# A nanobody against a carbohydrate binding X2 domain protein

The starting design is a 115-residue nanobody modelled against a carbohydrate binding X2 domain-containing protein from Bacillota. Structures and effects on binding all come from computation, not experiment.

Target: MRINKKILLTVSPETATFDLNTDGDSYADVVLTVAVSNGTVTIGDIYNGETKLTKVAHYTETGGKVTLLKAYLETLTEADYTIKIETSQGNVTAIVKVVDTTEEV

Starting nanobody: EVQLVESGGGLVQTGDSLRLSCAASGSTSGIEVMAWFRQAPGKQRELVARVTIKGTTEYADFAKVRFTISRDTAKQTVYLQMSSLRPEDTAVYYCAVARRGEDYWGQGTQVTVSS

Predicted starting complex, target first:
């Protein structure tokens, strides 16, 4: 019997993809779900790199579910973006990969 | 620097319609998004609808059929047309704008829907 209690603050998925190809399956909001194994968590500020995001323009949040809006993500260039989510239980990070699979010819 | 003036709230009956208005003034150049949020007693503030400077709209699921957001760009004014109101729509409704990465909020206007 294993007695290993670990307080875990997580975000799922830890890596997500947004595709600029408007005909693709990944041209959509990106949902990042924050959870804690013990207790409750509240979401504080959210950053893309060093840029603070806002609820009016960039994301919505309810009960630990952070939704990065398609209308925001489509303004980004192709790159990997580190999304930091500050919480009452510490910080978590996820990677959002912005790609473009649009067929050009 | 952005001032938001809301109007149109009040007490109405189930099934009624109501139109909320919000005028933005002050440093309004660079406004990216105008939006309506609401907060019912004991609940978190939640998005109702938003509209971008290009006219793209987004709605919460509960609002998609019954509510319409629109804007008058010349007046920097955003509207929320609410129809078929129900008691669960009772909340303080807040106008909000995003400008240059900053959120600005109005004082809120109470909407109360009685049975």
């Amino acid at each position: 019997m294993r007695i290993n209690k670990k307080i875990l603050l997580t975000v799922s998925p830890e890596t997500a993809t947004f595709d600029l190809n408007t005909d693709g399956d990944s041209y959509a909001d990106v949902v990042l779900t924050v959870a804690v194994s013990n207790g409750t968590v509240t979401i504080g500020d959210i950053y893309n790199g060093e840029t603070k995001l806002t609820k009016v323009a960039h994301y919505t949040e309810t009960g630990g579910k952070v939704t990065l809006l398609k209308a925001y993500l489509e303004t980004l260039t192709e790159a990997d973006y580190t999304i930091k989510i500050e919480t009452s239980q510490g910080n978590v990070t996820a990677i959002v990969k912005v790609v473009d699979t649009t067929e050009e010819v | 620097e952005v001032q938001l003036v809301e109007s149109g709230g009040g007490l109405v009956q189930t099934g009624d319609s109501l139109r909320l208005s919000c005028a933005a003034s002050g440093s309004t150049s660079g406004i990216e998004v105008m939006a309506w949020f609401r907060q019912a007693p004991g609940k978190q503030r939640e998005l109702v609808a938003r509209v971008t400077i290009k006219g793209t709209t987004e709605y919460a699921d509960f609002a998609k059929v019954r509510f319409t957001i629109s804007r008058d760009t010349a007046k920097q004014t955003v509207y929320l047309q609410m129809s078929s109101l129900r008691p669960e729509d009772t909340a303080v409704y807040y106008c909000a704008v995003a400008r240059r990465g900053e959120d600005y909020w109005g004082q809120g206007t109470q909407v109360t829907v009685s049975s």

Numbering is sequential along each chain, not by an antibody scheme. The nanobody sits over a target loop, surrounding its Val56 with Val33 from CDR1, Ala96, Ala98 and Asp103 from CDR3, and framework Phe37 and Trp105. Arg50 in CDR2 and Asp103 hydrogen-bond to the loop's backbone, while framework Leu47 rests on target Thr60.

Every mutation is in the nanobody. Each design is made from, and compared with, the running best, initially the starting design.

## CDR3 and the target loop

Asp103 hydrogen-bonds to target Thr54 and the backbone of target Lys55 and Val56. What does Asp103 to Glu do?

Prediction: Binding is expected to weaken, and the model finds no reliable pose. Glu keeps the charge but adds a carbon, which may misalign those bonds in this setting.

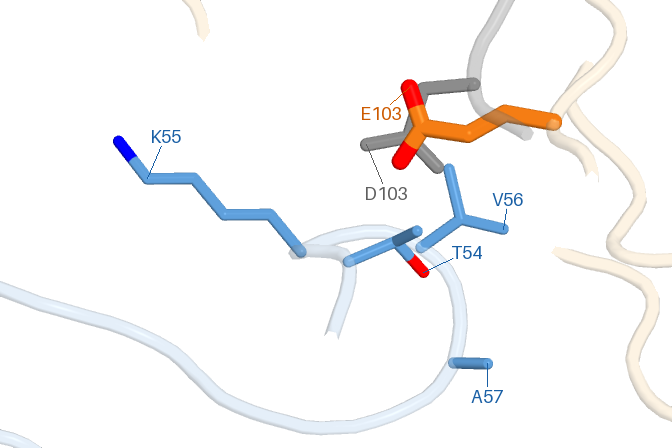
Asp103 to Glu beside target Thr54 to Ala57, with the old side chain gray, the new one orange and target residues blue. The close-ups each come from a single predicted structure, whose polar contacts are dashed; the description keeps to bonds found in a majority of the models.

Ala96 touches target Val56, which Asp103 also contacts. How does Ala96 to Ser fare with Asp103 to His?

Prediction: The design ranks far lower, with its placement uncertain. Losing the carboxylate or putting a hydroxyl against a nonpolar valine could each be costly.

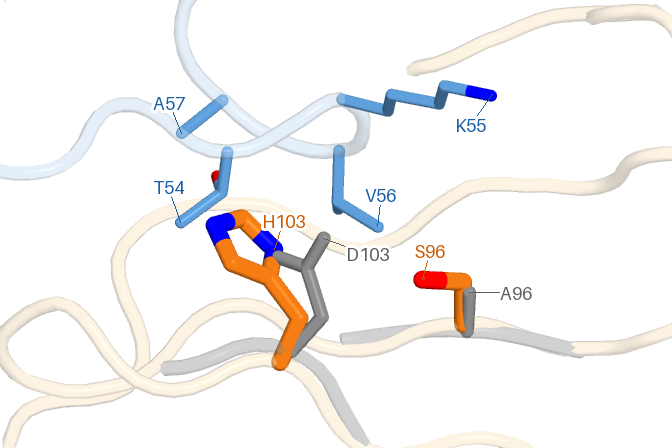
Asp103 to His and Ala96 to Ser, overlaid on the earlier pose near target Thr54 to Ala57.

## CDR1 and CDR2 around target Val56 and Ala57

Val33 lies against target Val56 and Ala57, Gly101 grazes target Thr54, and nanobody Gly30 and Thr56 make no lasting contact. What follows from Gly30 to Ser, Val33 to Ile, Thr56 to His and Gly101 to Thr?

Prediction: Predicted binding is weaker, and no dependable pose emerges. Ile may crowd the target loop, although no mutation is isolated.

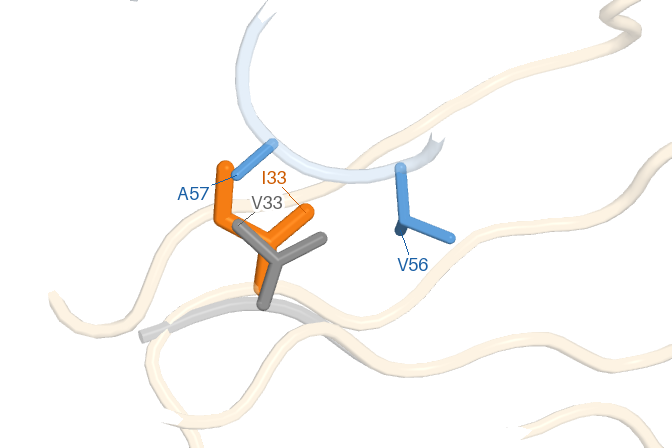
Val33 to Ile beside target Val56 and Ala57.

Arg50 bonds to the backbone of target Val56 and Ala57 and touches target Leu69. Glu32 brushes target Ala57, Ala35 brushes target Val56, and Val33 meets both. What about Glu32 to Arg, Val33 to Ile, Ala35 to Leu and Arg50 to Lys?

Prediction: The combination is predicted to destabilize the complex greatly, leaving its geometry unresolved. Lys lacks arginine's broad hydrogen-bonding group, and the other mutations add bulk near the loop, so several causes are plausible.

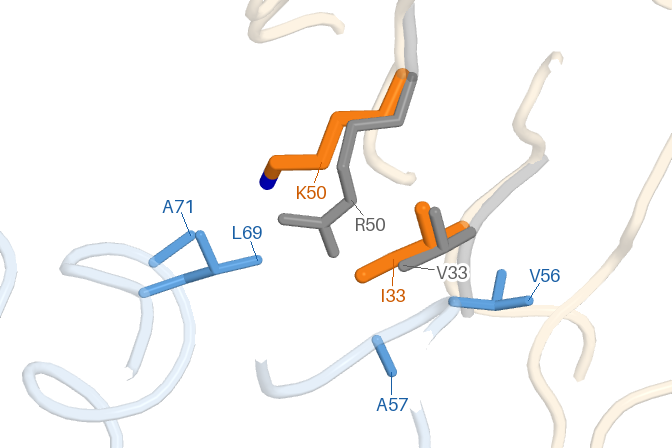
Arg50 to Lys and Val33 to Ile, overlaid on the earlier pose with target Val56, Ala57, Leu69 and Ala71.

Glu58 skims target Leu69 and Ala71, while Val33, Arg50 and Asp103 hold the target loop. Where does a design with Val33 to Ile, Arg50 to Lys, Glu58 to Ala and Asp103 to Glu rank?

Prediction: It ranks far lower and cannot be placed reliably. Although Ile, Lys and Glu are conservative replacements, they may disturb the loop's packing and backbone bonds at once.

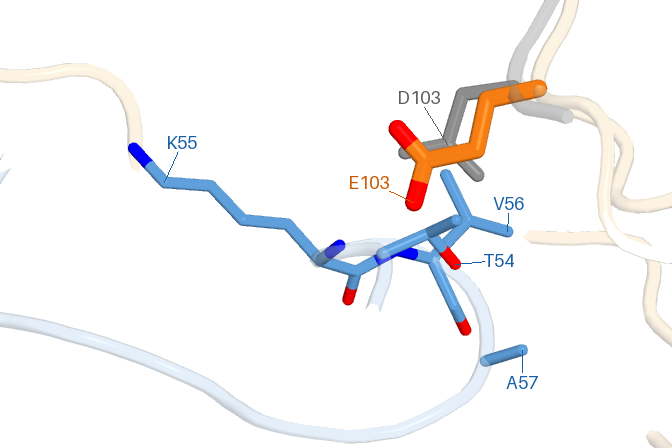
Asp103 to Glu, overlaid on the earlier pose beside target Thr54 to Ala57.

Does Val33 to Ala, trimming the side chain against target Val56 and Ala57, change anything?

Prediction: The design ranks about level and is not kept. Ala still reaches both residues, and Arg50 gains packing against target Val56, so valine's extra methyl groups appear dispensable.

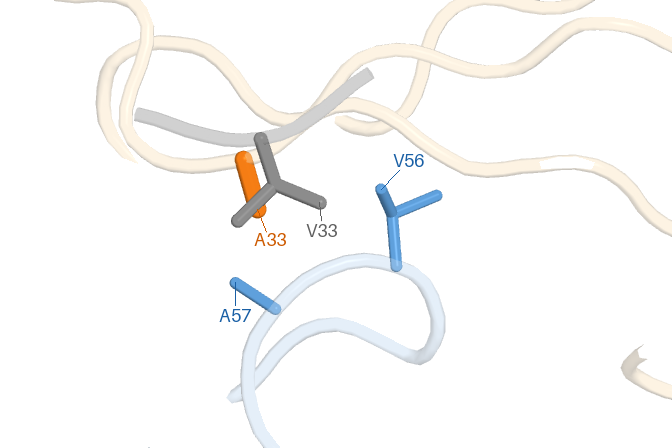
Val33 to Ala next to target Val56 and Ala57.

## CDR3 and the edges of the site

Ala98 contacts target Val56 and Ala57, whose backbone Arg50 holds; Val97 grazes target Val56, and Gly101 target Thr54. What comes of Arg50 to Lys, Val97 to Ser, Ala98 to Pro and Gly101 to His?

Prediction: The design is predicted to bind much worse, with no trustworthy pose. Proline could distort CDR3, and Lys may not reproduce arginine's bonds.

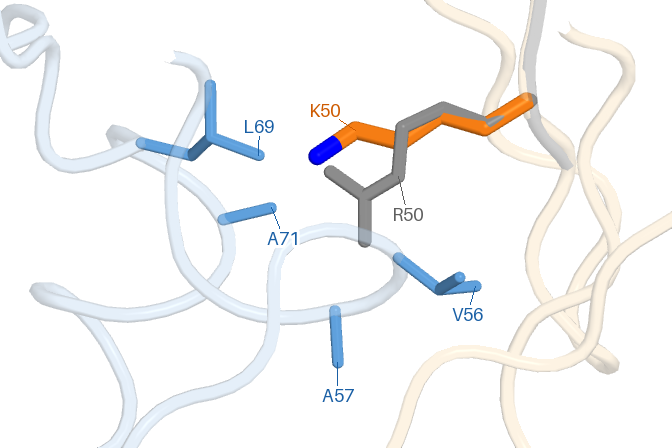
Arg50 to Lys, overlaid on the earlier pose near target Val56, Ala57, Leu69 and Ala71.

Val33 and Ala98 flank target Val56 and Ala57, while Glu58 and Gly101 make only glancing contacts. How do Val33 to Arg, Glu58 to Trp, Ala98 to Pro and Gly101 to Arg fare?

Prediction: Predicted binding is far weaker, and the arrangement is uncertain. A long, charged residue at 33 probably fits poorly against small nonpolar ones, though the other mutations may contribute.

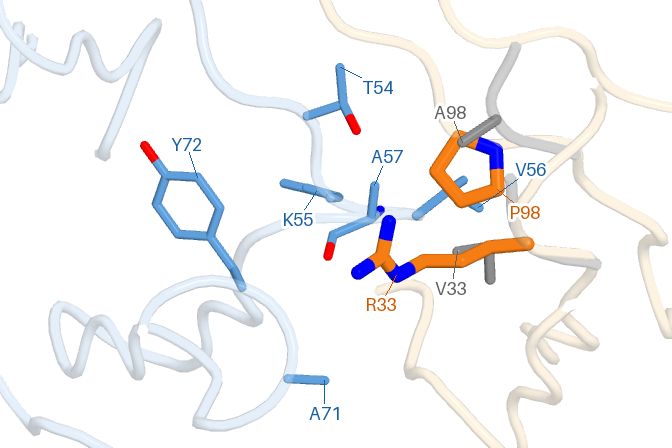
Val33 to Arg and Ala98 to Pro, overlaid on the earlier pose with target Thr54 to Ala57, Ala71 and Tyr72.

Thr52 in CDR2 has no stable target contact, and Gly101 only brushes target Thr54. What happens with Thr52 to His and Gly101 to Tyr?

Prediction: The design ranks higher and becomes the running best. His52 meets target Ala71, and Tyr101 lies against target Thr51 and His58. The pose shifts: Arg50 gains bonds to target Thr60 and the backbone of target Lys55 and Tyr59, while Asp103 loses its backbone bonds and Ala98 leaves target Ala57. The rings probably help by covering more surface, but their contributions are not separated.

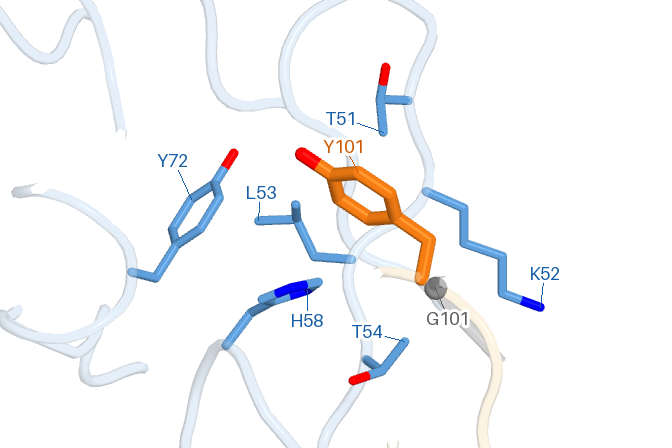
Gly101 to Tyr among target Thr51 to Thr54, His58 and Tyr72.

## CDR1 and CDR2 beside target Ala57 and Ala71

His52 now touches target Ala71, and Val33 still meets target Val56 and Ala57. What do Val33 to Ile and His52 to Thr do together?

Prediction: They are predicted to destabilize the complex, and no pose is well supported. Thr may fall short of target Ala71, or Ile may crowd the loop.

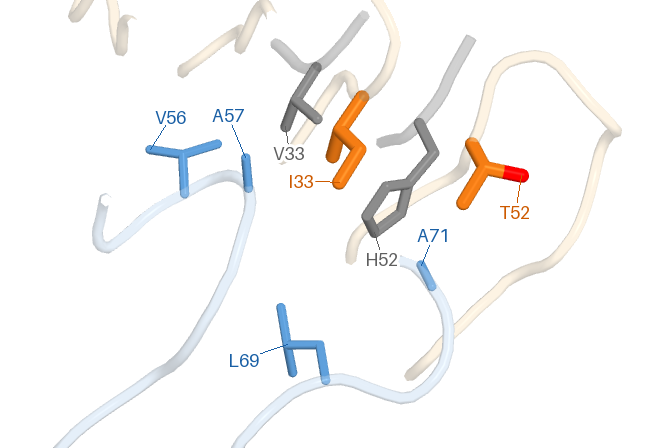
Val33 to Ile and His52 to Thr with target Val56, Ala57, Leu69 and Ala71.

With His52 and Tyr101 present, what does Val33 to Ala do at its contact with target Val56 and Ala57?

Prediction: Predicted binding is much stronger, making this the running best. Ala33 retains contact with target Ala57, Glu32 gains packing there and a hydrogen bond to target His58, and Arg50 leans on target Val56. The smaller residue may let its neighbors settle closer in the shifted pose, which would explain why the same mutation was neutral earlier.

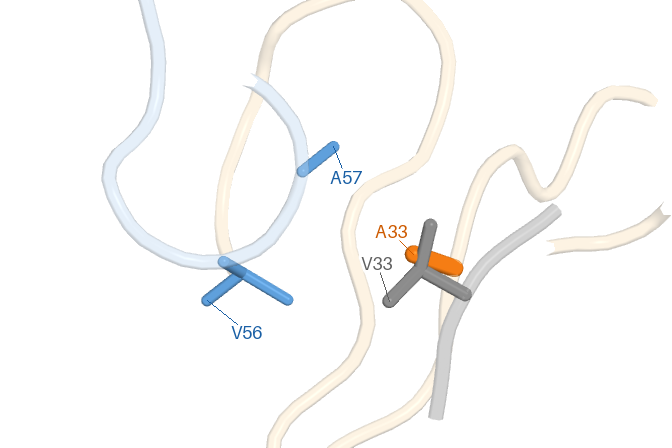
Val33 to Ala alongside target Val56 and Ala57.

## CDR3 beside target Thr54

In the running best, Asp103 bonds to target Thr54 and the backbone of target Lys55, while Glu102 skims target Thr54. How do Glu102 to His and Asp103 to Glu compare?

Prediction: The rank is essentially unchanged, and the pair is not kept. His102 remains peripheral, and Glu103 keeps the backbone bond but not the one to target Thr54. Tyr101 gains target Leu53 as Glu32 leaves target Ala57. Gains may offset losses, and tolerance of Glu103 seems to depend on its surroundings.

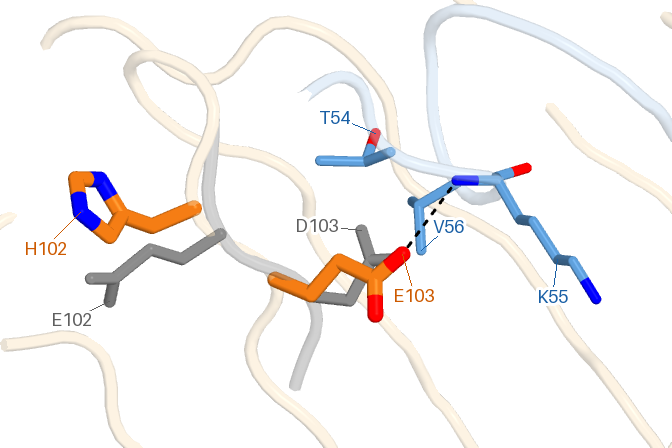
Asp103 to Glu and Glu102 to His near target Thr54, Lys55 and Val56.

Ala98 sits against target Val56 and Ala57, and Glu58 brushes target Leu69. What if Glu58 to Asp and Ala98 to Ser accompany Glu102 to His and Asp103 to Glu beside target Thr54?

Prediction: The design is predicted to bind better, and all four mutations enter the running best. Ser98 preserves alanine's packing and adds a hydrogen bond to target Thr54, the partner Glu103 no longer bonds to. Since the mutations at 102 and 103 were neutral together and Asp58 hardly contacts the target, Ser98 is the likeliest cause, though it is not isolated.

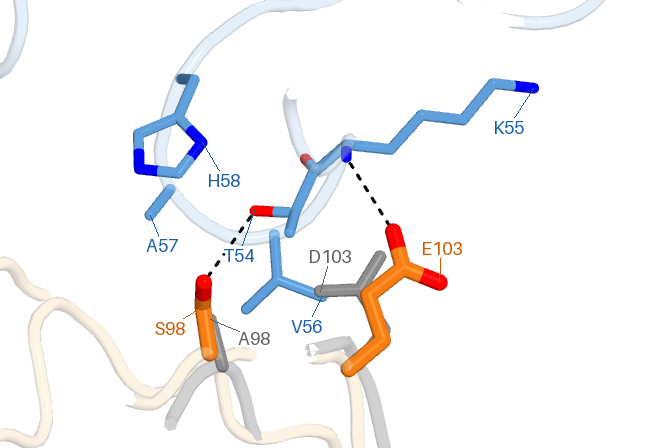
Ala98 to Ser and Asp103 to Glu beside target Thr54 to His58.

Tyr101 now spans target Thr51, Leu53, His58 and Tyr72, and His52 touches target Ala71. Ser98 bonds to target Thr54, which His102 grazes. What results from His52 to Ser, Ser98 to Ala, Tyr101 to Asp and His102 to Glu?

Prediction: The design ranks far lower. Ser52 scarcely reaches target Ala71, Ala98 cannot make the hydroxyl bond, Asp101 only skims target Lys52 and Thr54, and Glu102 loses steady contact. Nanobody Thr56 gains target Ala71 and Glu103 bonds to the backbone of target Val56, apparently too little to replace what is lost.

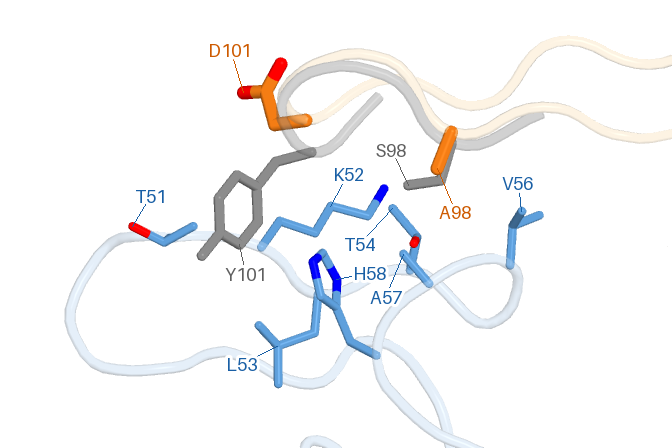
Tyr101 to Asp and Ser98 to Ala with target Thr51 to Thr54 and Val56 to His58.

## The pocket around target Val56 and its rim

Glu32 bonds to target His58 and Ser98 to target Thr54; His52 meets target Ala71, and Val97 brushes target Val56. How do Glu32 to Asp, His52 to Lys, Val97 to Met and Ser98 to Leu fare?

Prediction: Predicted binding is much weaker, with no reliable placement. Asp may be too short to reach its partner, and Leu replaces a hydroxyl with bulk.

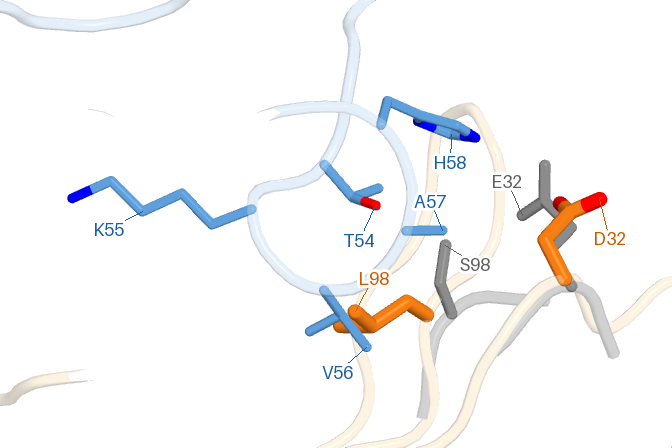
Ser98 to Leu and Glu32 to Asp, overlaid on the earlier pose near target Thr54 to His58.

Ala33 touches target Val56 and Ala57, and His52 target Ala71. What is the effect of Ala33 to Phe with His52 to Lys?

Prediction: The pair is predicted to destabilize the complex severely, and the pose is unresolved. Phe probably overfills the space at 33, while flexible, charged Lys may be a poor substitute for a ring.

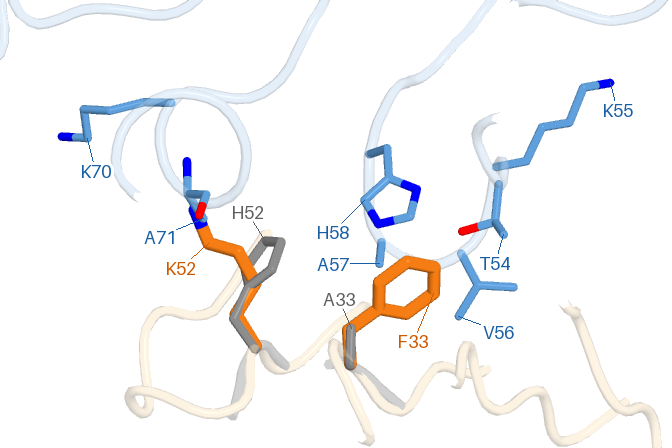
His52 to Lys and Ala33 to Phe, overlaid on the earlier pose with target Thr54 to His58, Lys70 and Ala71.

Ala96 and Ser98 both contact target Val56, and Ser98 bonds to target Thr54. What about Ala96 to Leu and Ser98 to Met?

Prediction: The design ranks far lower and has no dependable pose. Nonpolar side chains suit valine chemically, but these may leave it no room, and Met lacks serine's hydroxyl.

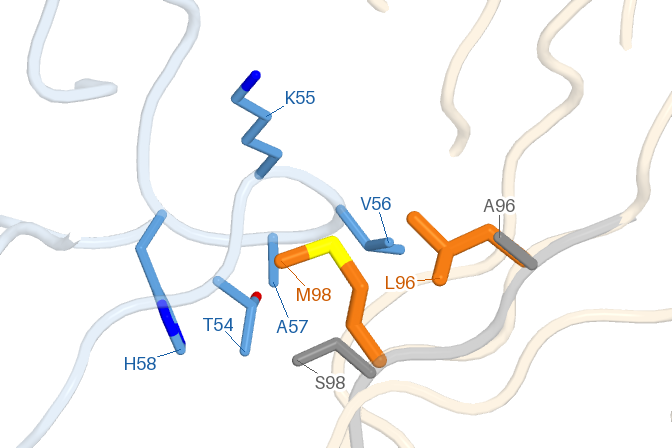
Ser98 to Met and Ala96 to Leu, overlaid on the earlier pose beside target Thr54 to His58.

Ala35 grazes target Val56, while Tyr101 covers target Thr51, Leu53, His58 and Tyr72. What do Ala35 to Trp and Tyr101 to Gln do?

Prediction: The design is predicted to bind far worse, with its position uncertain. Trp may obstruct the pocket, and Gln lacks tyrosine's broad aromatic face; either could be responsible.

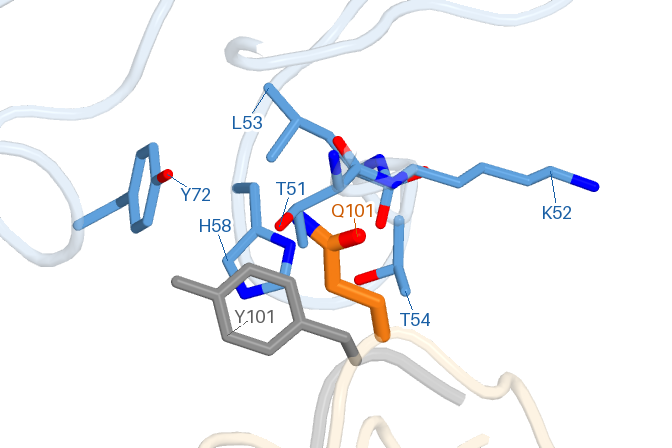
Tyr101 to Gln, overlaid on the earlier pose among target Thr51 to Thr54, His58 and Tyr72.

## What the target wants

The best design overall carries Val33 to Ala, Thr52 to His, Glu58 to Asp, Ala98 to Ser, Gly101 to Tyr, Glu102 to His and Asp103 to Glu. It ranks far higher than the start, and its interface is modelled with confidence.

Final nanobody: EVQLVESGGGLVQTGDSLRLSCAASGSTSGIEAMAWFRQAPGKQRELVARVHIKGTTDYADFAKVRFTISRDTAKQTVYLQMSSLRPEDTAVYYCAVSRRYHEYWGQGTQVTVSS

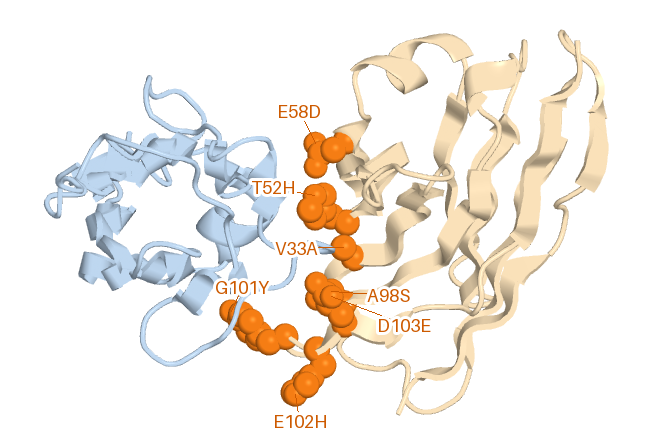
The final complex, with the target pale blue, the nanobody pale orange and side chains that differ from the start as orange spheres.

The predictions favor a pocket for target Val56 lined by small nanobody residues, Ala33, Ala96 and Ser98, alongside Trp105. Around it they favor well-placed polar groups: Arg50 for the target's loop backbone and Thr60, Ser98 for target Thr54, Glu32 for target His58, and an acid at 103 for the backbone of target Lys55. At the rim they favor rings, with Tyr101 across target Thr51, Leu53, His58 and Tyr72, and His52 against target Ala71.

They argue against bulk at nanobody positions 33, 35, 96 and 98, proline at 98, Lys in place of Arg50, and giving up the rim's rings. These warnings rest on combined mutations, so each is tentative. The clearest single predicted gain comes from shrinking position 33, and it appears only once His52 and Tyr101 are in place.